A phenylalanine on a loop marks one part of this binding site, which also includes helices and a scattering of aspartates. The target is barstar, the barnase inhibitor, from Thioalkalivibrio, and the binder is a nanobody.

Target sequence: MPPPADPSTLPDWLAGPEPLLELPGGSDPAAVLDALRHGSLDAQHVDLVGVADKAMLLDRLHQALGFGAWFGFNWDALEEALFGPENRSGPERVLVVTGFEGFRERDPAAAEVFVDILRTVARTPGSGLRGAVLVH

Starting nanobody: EVQLVESGGGVVQPGGSLRLSCAASGFAISLFSMYWYRQAAGIERELIASIFPGGIISYVDSVKGRFTISRDNSENTMYLQMNSLRAEDTGLYYCAAYRQIGIISLLYWGQGTLVTVSS

Modelled complex:
């Protein structure tokens, strides 16, 4: 998938099957959130600026996405938390992620696992997750 | 009037120990993710230890087995016990506190306490 240069590629991404979209530096996260919400998606901002490792990533996701006190701070718990209930009737979810490149530089192994989980959940029918937009 | 105040820094020989404190006012540390960072001269500030709500703890590899993070919610204070100190541990040590409430993100920093490990 080619890296898109501006929000004008969101409609093409939404129409296609790819779970992840990368937007270049200079894209405005607020404009991305607004565009996705105008498309009737549940867009949620995940800010990873300053995130240095797996534990901090999981805490940021826990707080940003409102996981319950049950969250176990491991990859299996994250995958479970990202799945929506079966027969979900609400709008599909999209994560708008800022600061991902910095996190990837600091902990590339954790970044790869996170991306793989996002792909797995988004590709699972009934999960309610469309995917993620990485805003650089 | 939110405030984080680090203390306990000083000069110590290699192999020595120090205990840092981070006293918080204006908020309850039990509700926040709490961190220790350090910064050596000319280097970007780096995370070294974390303690999350509910007591989950994480360390970076370079301090595992040598440093212990803890907190006392009744004293509203976080601690870092540093053992087996090395020259590379020299730097300014900062505490930080993070919490997200709905769309609001709160991030507080202390002003730092200096740790010097020299032979």
């Amino acid at each position: 998938m080619p890296p898109p240069a501006d929000p004008s590629t969101l409609p093409d991404w939404l129409a296609g099957p790819e779970p992840l979209l990368e937007l270049p530096g200079g894209s405005d996260p607020a404009a991305v959130l607004d565009a996705l919400r105008h498309g009737s998606l549940d867009a949620q901002h995940v800010d990873l600026v300053g995130v240095a490792d797996k534990a901090m990533l999981l805490d940021r996701l826990h707080q940003a996405l409102g996981f319950g006190a049950w969250f176990g701070f491991n990859w299996d718990a994250l995958e479970e938390a990202l799945f929506g209930p079966e027969n979900r009737s609400g709008p599909e979810r999209v994560l708008v992620v800022t600061g991902f490149e910095g996190f990837r530089e600091r902990d590339p192994a954790a970044a790869e696992v996170f991306v793989d989980i996002l792909r797995t959940v988004a590709r699972t029918p009934g999960s309610g997750l469309r995917g993620a937009v990485l805003v650089h | 009037e939110v405030q984080l105040v680090e203390s306990g820094g000083g000069v110590v020989q290699p192999g020595g120990s120090l205990r840092l404190s981070c006293a918080a006012s204006g908020f309850a540390i039990s509700l926040f993710s709490m961190y220790w960072y350090r910064q050596a001269a000319g280097i970007e500030r780096e995370l070294i230890a974390s303690i999350f709500p509910g007591g989950i703890i994480s360390y970076v590899d370079s301090v595992k087995g040598r440093f212990t993070i803890s907190r006392d919610n009744s004293e509203n204070t976080m601690y870092l016990q540093m053992n087996s100190l090395r020259a590379e541990d020299t730097g300014l040590y900062y505490c930080a506190a993070y919490r997200q409430i709905g769309i609001i993100s709160l991030l507080y920093w202390g002003q730092g306490t200096l740790v010097t490990v020299s032979s």

All structures and binding outcomes here are computed, not measured. Numbering is sequential along each chain and follows no antibody scheme. Every substitution is in the binder, and the starting design is the first running best.

How does binding shift, if at all, with serine 58 to tryptophan? This CDR2 serine only grazes the target's Asp53 and Ala55.

Prediction: It shifts sharply downward. No reliable pose emerges, perhaps because so large a ring has no room here.

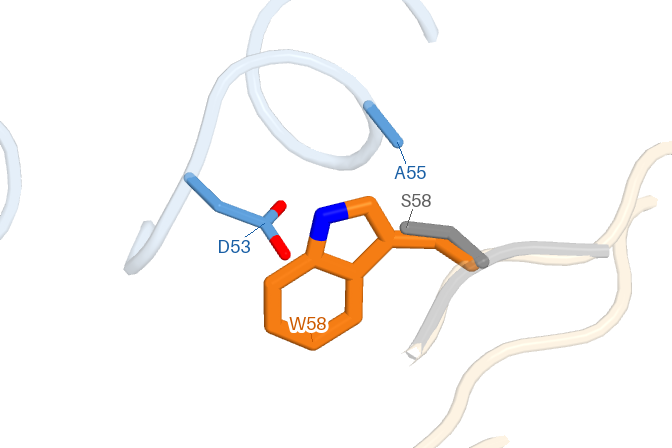
Serine 58 to tryptophan, overlaid on the earlier pose, with the old side chain gray, the new one orange and target Asp53 and Ala55 blue. These views use one predicted model apiece and draw its polar contacts as dashes; a bond that most other predictions lack is treated as absent in the text.

Do tyrosine 35 to phenylalanine and phenylalanine 52 to arginine leave predicted affinity intact? In CDR1, Tyr35 rests on target Met56 and hydrogen-bonds to Asp59. In CDR2, Phe52 lies against target Ala55, Asp59 and Phe73.

Prediction: No, computed affinity drops steeply. The binder cannot be placed with confidence. Losing the hydroxyl, trading an aromatic ring for a charge, or both could be responsible.

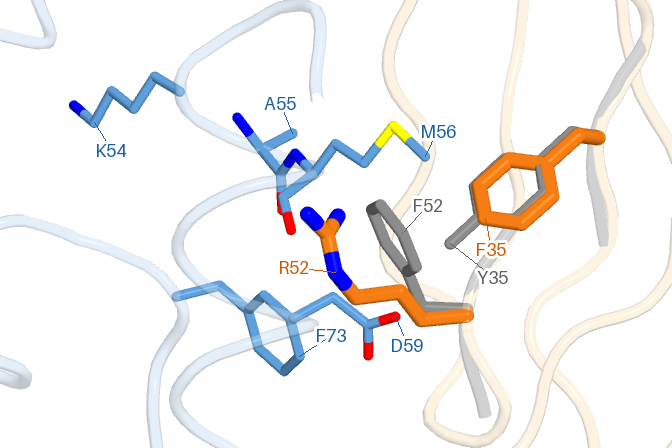
Tyrosine 35 to phenylalanine and phenylalanine 52 to arginine, overlaid on the earlier pose near target Met56, Asp59 and Phe73.

Is tyrosine 35 to phenylalanine, now with serine 58 to glutamine, predicted to bring stronger binding than the running best? The tyrosine's contacts with target Met56 and Asp59 are again involved, as is the serine's light touch on Asp53 and Ala55.

Prediction: No, modelled binding weakens greatly. The pose is again uncertain. Suspicion falls on the missing hydroxyl, though its removal is never tested alone.

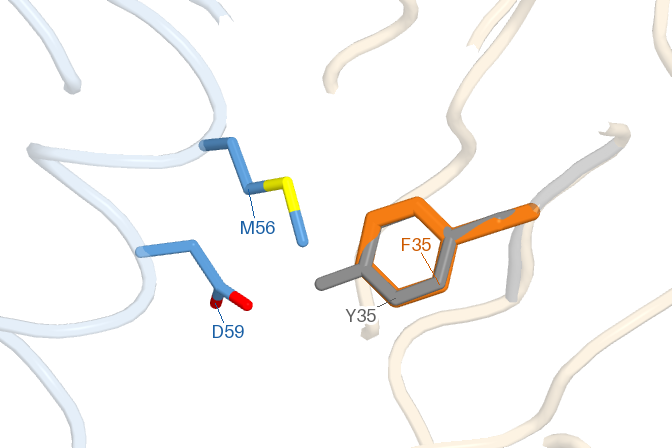
Tyrosine 35 to phenylalanine, overlaid on the earlier pose beside target Met56 and Asp59.

What, is the effect of leucine 107 to tyrosine? This CDR3 leucine has no consistent contact with the target.

Prediction: Positive. The tyrosine hydrogen-bonds to target Asp47, probably helping by offering the carboxylate a donor that leucine lacks. This becomes the running best.

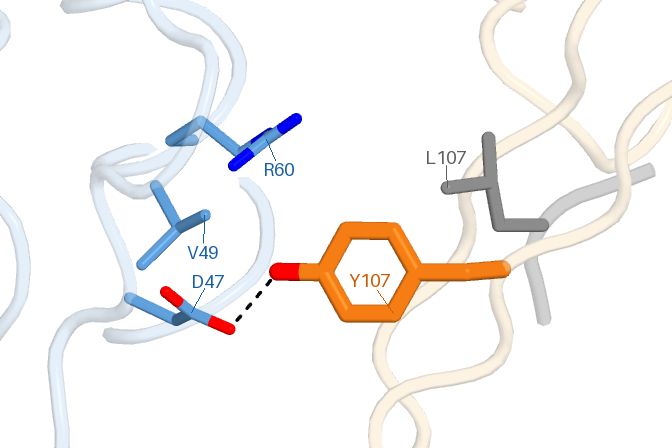
Leucine 107 to tyrosine, with target Asp47, Val49 and Arg60.

Before they go on an order sheet, do proline 53 to alanine and tyrosine 98 to phenylalanine hurt binding? Pro53 in CDR2 brushes target Asp59, while Tyr98 in CDR3 leans on target Arg60 and Gln63.

Prediction: No, they help, and both are kept. Those contacts persist, and the binder's Gln100 gains a hydrogen bond to the backbone of target Asp47. The loops may settle better, but neither substitution can claim sole credit.

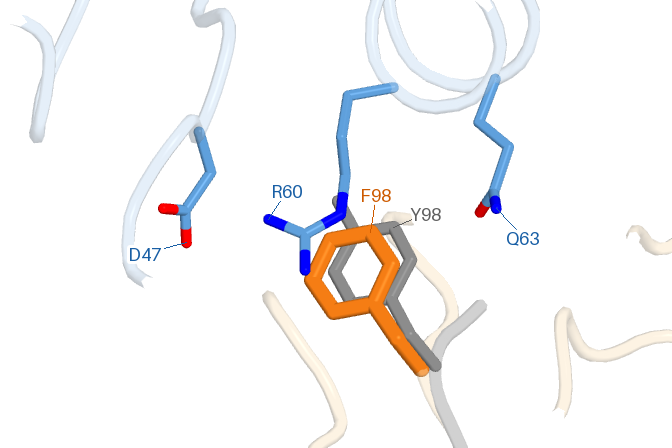
Tyrosine 98 to phenylalanine, with target Asp47, Arg60 and Gln63.

Do phenylalanine 98 to asparagine and isoleucine 103 to threonine improve complementarity? The ring meets target Arg60 and Gln63, and Ile103, also in CDR3, skims target Leu33 and His45.

Prediction: No, binding worsens greatly. There is no dependable pose. Two smaller, polar side chains plausibly give up too much packing surface.

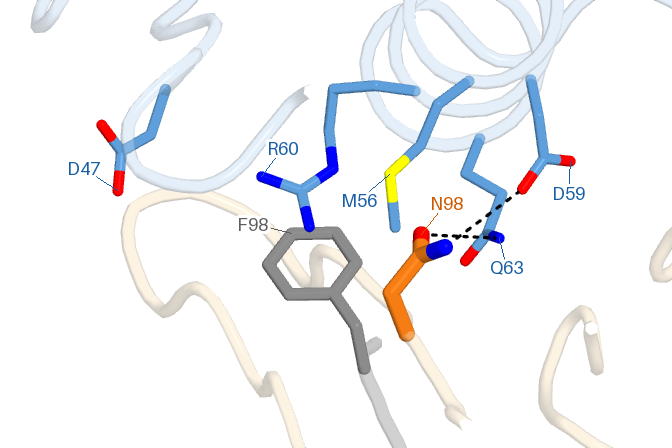
Phenylalanine 98 to asparagine, with target Arg60, Gln63 and their neighbors.

How does binding shift with serine 33 to aspartate and tyrosine 35 to valine? Ser33 in CDR1 hydrogen-bonds to target Asp59 and Gln63, while Tyr35 now simply rests on target Met56.

Prediction: It shifts far downward, leaving the pose unresolved. The new aspartate may repel target Asp59, and valine may fall short of Met56.

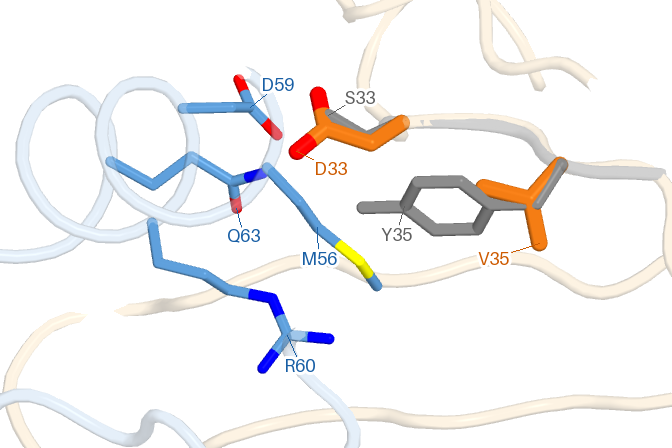
Serine 33 to aspartate and tyrosine 35 to valine, overlaid on the earlier pose near target Met56, Asp59 and Gln63.

Do alanine 53 to valine and isoleucine 103 to valine leave modelled affinity intact? The alanine just reaches target Asp59, and the isoleucine just reaches Leu33 and His45.

Prediction: Yes, the expected affinity is about the same. The contacts stay faint, with Val53 also brushing target Gln63, which suggests that modest nonpolar swaps matter little here. Neither is kept.

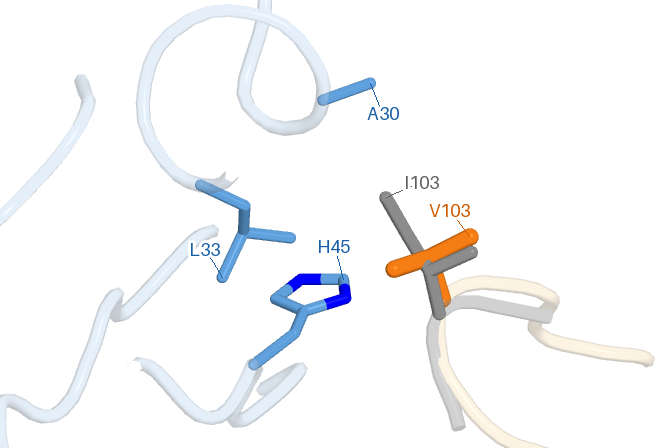
Isoleucine 103 to valine, with target Ala30, Leu33 and His45.

Are tyrosine 35 to tryptophan and phenylalanine 98 to asparagine expected to strengthen binding? The tyrosine sits against target Met56, the phenylalanine against Arg60 and Gln63.

Prediction: No, computed binding is much weaker, with no trustworthy pose. Tryptophan could crowd its neighbors, although Asn98, shared with an earlier poor variant, might suffice to explain the loss.

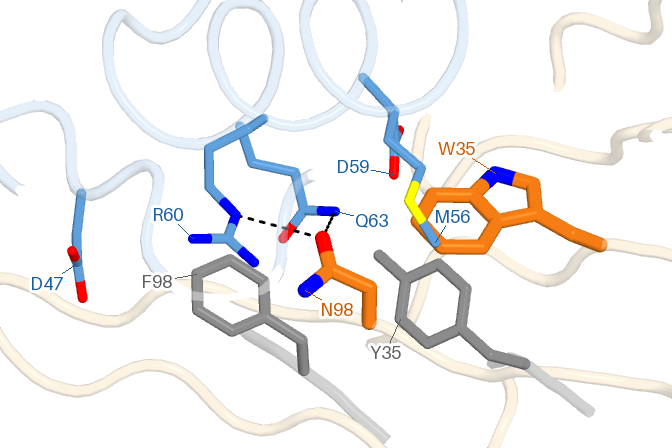
Tyrosine 35 to tryptophan and phenylalanine 98 to asparagine, with target Met56, Arg60 and Gln63.

What is the effect of phenylalanine 98 to threonine with isoleucine 103 to leucine? The ring covers target Arg60 and Gln63, while the isoleucine lightly meets Leu33 and His45.

Prediction: Strongly negative. The binder moves, putting Thr98 against target Met56 and Leu103 against target His45. Its Tyr35 and Tyr37 gain hydrogen bonds to target Asp59 and Asp53, respectively. However, its Phe52 leaves target Met56, and its Gln100 loses contacts with target Gln63 and Ala64. The ring at 98 may help hold the original arrangement.

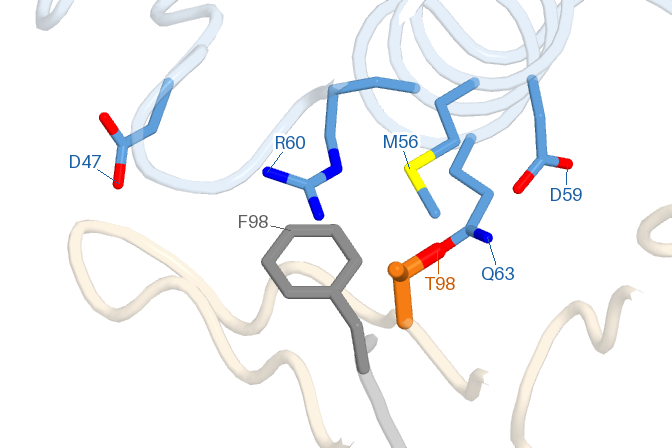
Phenylalanine 98 to threonine, with target Met56, Arg60 and Gln63.

Would glutamine 100 to isoleucine and serine 105 to glutamate, both in CDR3, hurt binding? Gln100 hydrogen-bonds to the target's backbone at His45 and Asp47, bonds through its own backbone to Gln63, and touches Ala64. Ser105 hydrogen-bonds to target Asp47.

Prediction: Yes, binding suffers badly. Isoleucine retains contact with target Gln63 and Ala64, but its side chain cannot hydrogen-bond. Glutamate sets a negative charge beside target Asp47, which also loses its bond to binder Tyr107. Repulsion and lost bonds probably both contribute.

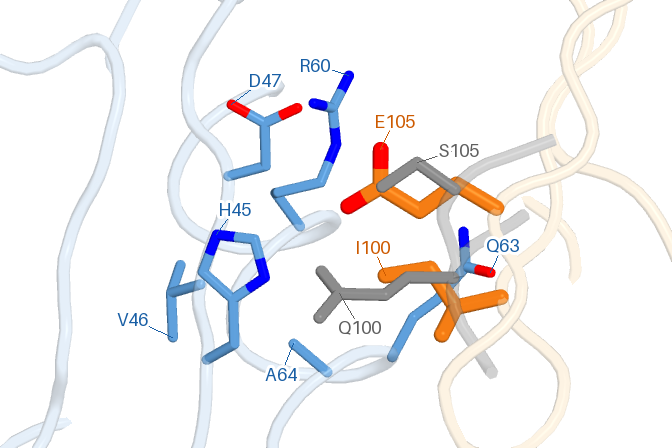
Glutamine 100 to isoleucine and serine 105 to glutamate, with target His45, Asp47, Gln63 and Ala64.

Do glycine 54 to threonine and isoleucine 103 to phenylalanine improve the fit? Gly54 in CDR2 has no stable partner, and Ile103 hardly reaches target Leu33 and His45.

Prediction: Yes, binding improves, and both carry forward. Thr54 meets target Phe73, while Phe103 spreads across target Ala30, Leu33 and His45. Each appears to cover underused surface, though their contributions cannot be separated.

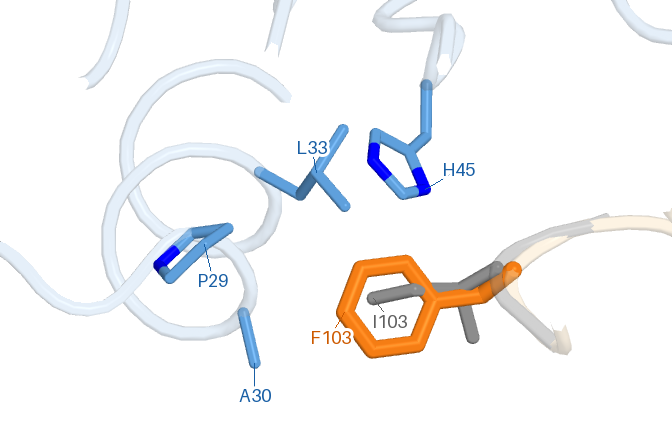
Isoleucine 103 to phenylalanine, with target Pro29, Ala30, Leu33 and His45.

Which way, if any, does binding shift with serine 105 to proline? The serine hydrogen-bonds to target Asp47.

Prediction: Steeply downward. Proline makes no lasting contact. The binder's Gln100 loses its bond to the backbone of target Asp47, and its Phe103 leaves target Ala30 and Leu33. A new hydrogen bond between binder Tyr107 and target Arg60 does not compensate. Besides removing a hydroxyl, proline likely distorts CDR3.

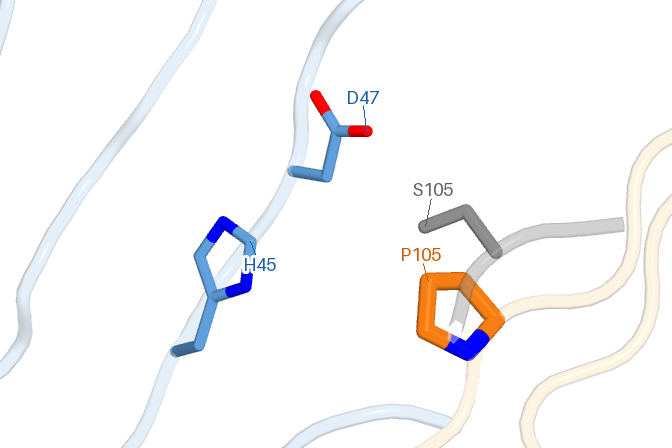
Serine 105 to proline, with target His45 and Asp47.

Does predicted affinity stay intact with isoleucine 56 to leucine and arginine 99 to lysine? Ile56 in CDR2 presses on target Phe73, and Arg99 in CDR3 grazes target Gln63.

Prediction: Yes, it is essentially unchanged. Both contacts survive, as seems reasonable for such similar side chains. The running best stands.

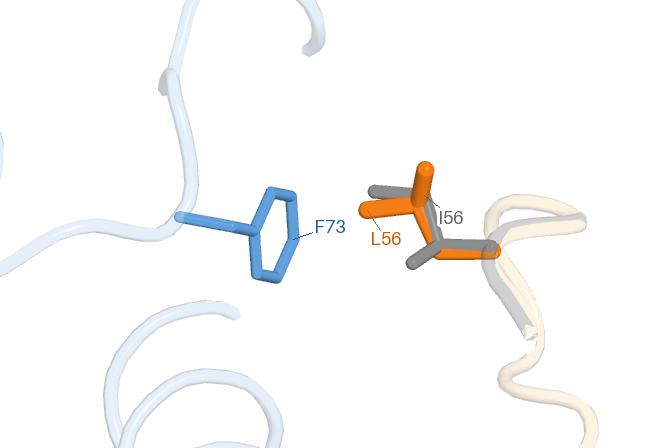
Isoleucine 56 to leucine, with target Phe73.

Are isoleucine 56 to valine and tyrosine 107 to arginine expected to bring stronger binding than the running best? The isoleucine touches target Phe73. The tyrosine lies against target Asp47 and Val49, hydrogen-bonding to the former and to the latter's backbone.

Prediction: Yes, stronger binding is predicted, and both are kept. Val56 still meets target Phe73, now joined by binder Phe52. Arg107 preserves the contacts with target Val49 and forms a salt bridge with Asp47. That pairing may outweigh the nearby positive charge of target Arg60, though the valine could also contribute.

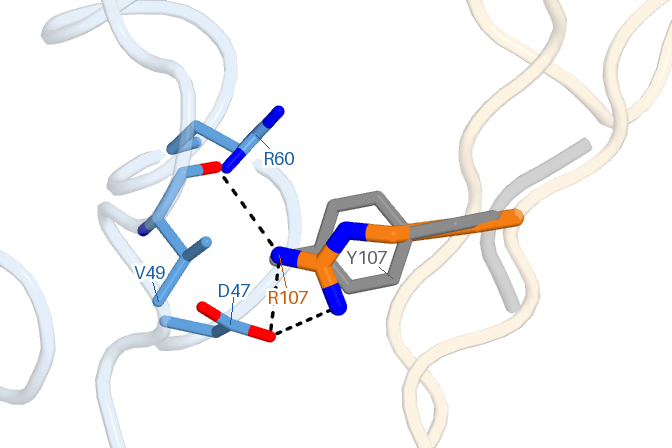
Tyrosine 107 to arginine, with target Asp47, Val49 and Arg60.

What is the effect of tyrosine 35 to arginine alone? The tyrosine rests on target Met56.

Prediction: Strongly negative. No convincing pose remains. A flexible, charged chain is probably a poor replacement for a ring against nonpolar methionine.

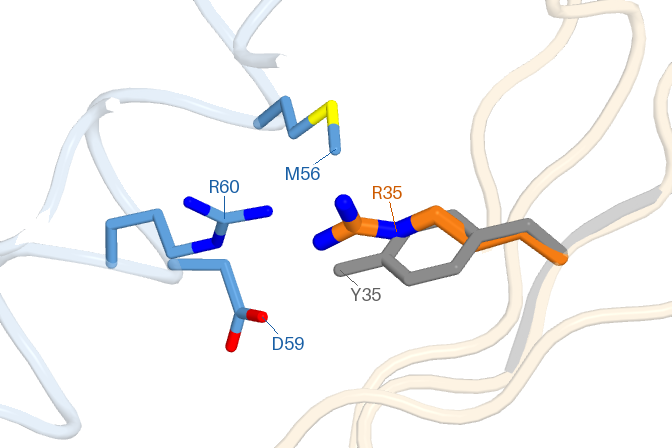
Tyrosine 35 to arginine, overlaid on the earlier pose near target Met56, Asp59 and Arg60.

Before anyone orders them, do phenylalanine 98 to histidine and glutamine 100 to asparagine hurt binding? The ring now contacts target Asp47, Arg60 and Gln63. The glutamine links the target's backbone at His45 and Asp47 with Gln63 and Ala64.

Prediction: Yes, binding suffers greatly, and the placement is uncertain. Histidine is smaller and more polar, and asparagine may be too short to reach the target's strand.

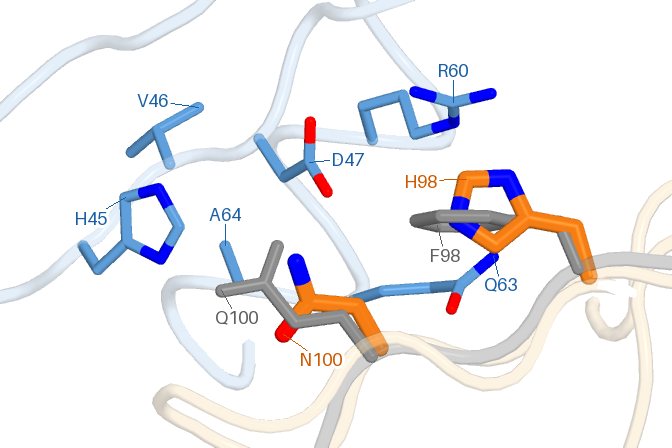
Phenylalanine 98 to histidine and glutamine 100 to asparagine, overlaid on the earlier pose near target His45, Asp47, Arg60 and Gln63.

The best design overall carries Ala53, Thr54, Val56, Phe98, Phe103 and Arg107. It has a confidently modelled interface and is predicted to bind far better than the start.

Final sequence: EVQLVESGGGVVQPGGSLRLSCAASGFAISLFSMYWYRQAAGIERELIASIFATGVISYVDSVKGRFTISRDNSENTMYLQMNSLRAEDTGLYYCAAFRQIGFISLRYWGQGTLVTVSS

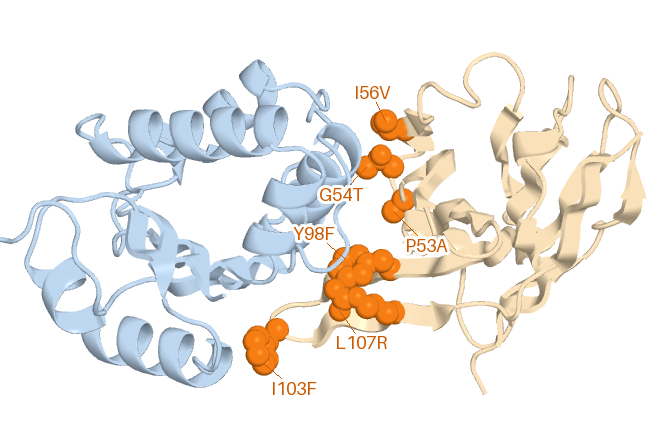
The whole final complex, with the target pale blue, the binder pale orange and side chains that differ from the start as orange spheres.

For this target, the predictions favor aromatic rings at four binder positions: Tyr35 against target Met56, Phe52 against target Ala55, Met56, Asp59 and Phe73, Phe98 against target Asp47, Arg60 and Gln63, and Phe103 against target Pro29, Ala30, Leu33 and His45. The binder's compact Thr54 and Val56 add packing around target Phe73.

They also favor well-placed polar groups. The binder's Ser33 bonds to target Asp59 and Gln63, its Gln100 reaches the strand's backbone, and its Ser105 and Arg107 give target Asp47 a hydrogen bond and an opposite charge.

Conservative swaps at binder positions 53, 56 and 99 appear tolerated. Although much of the evidence comes from paired substitutions, the predictions argue against acids facing the target's aspartates, replacing Tyr35, small or polar residues in place of Phe98, tryptophan at 58 and proline at 105.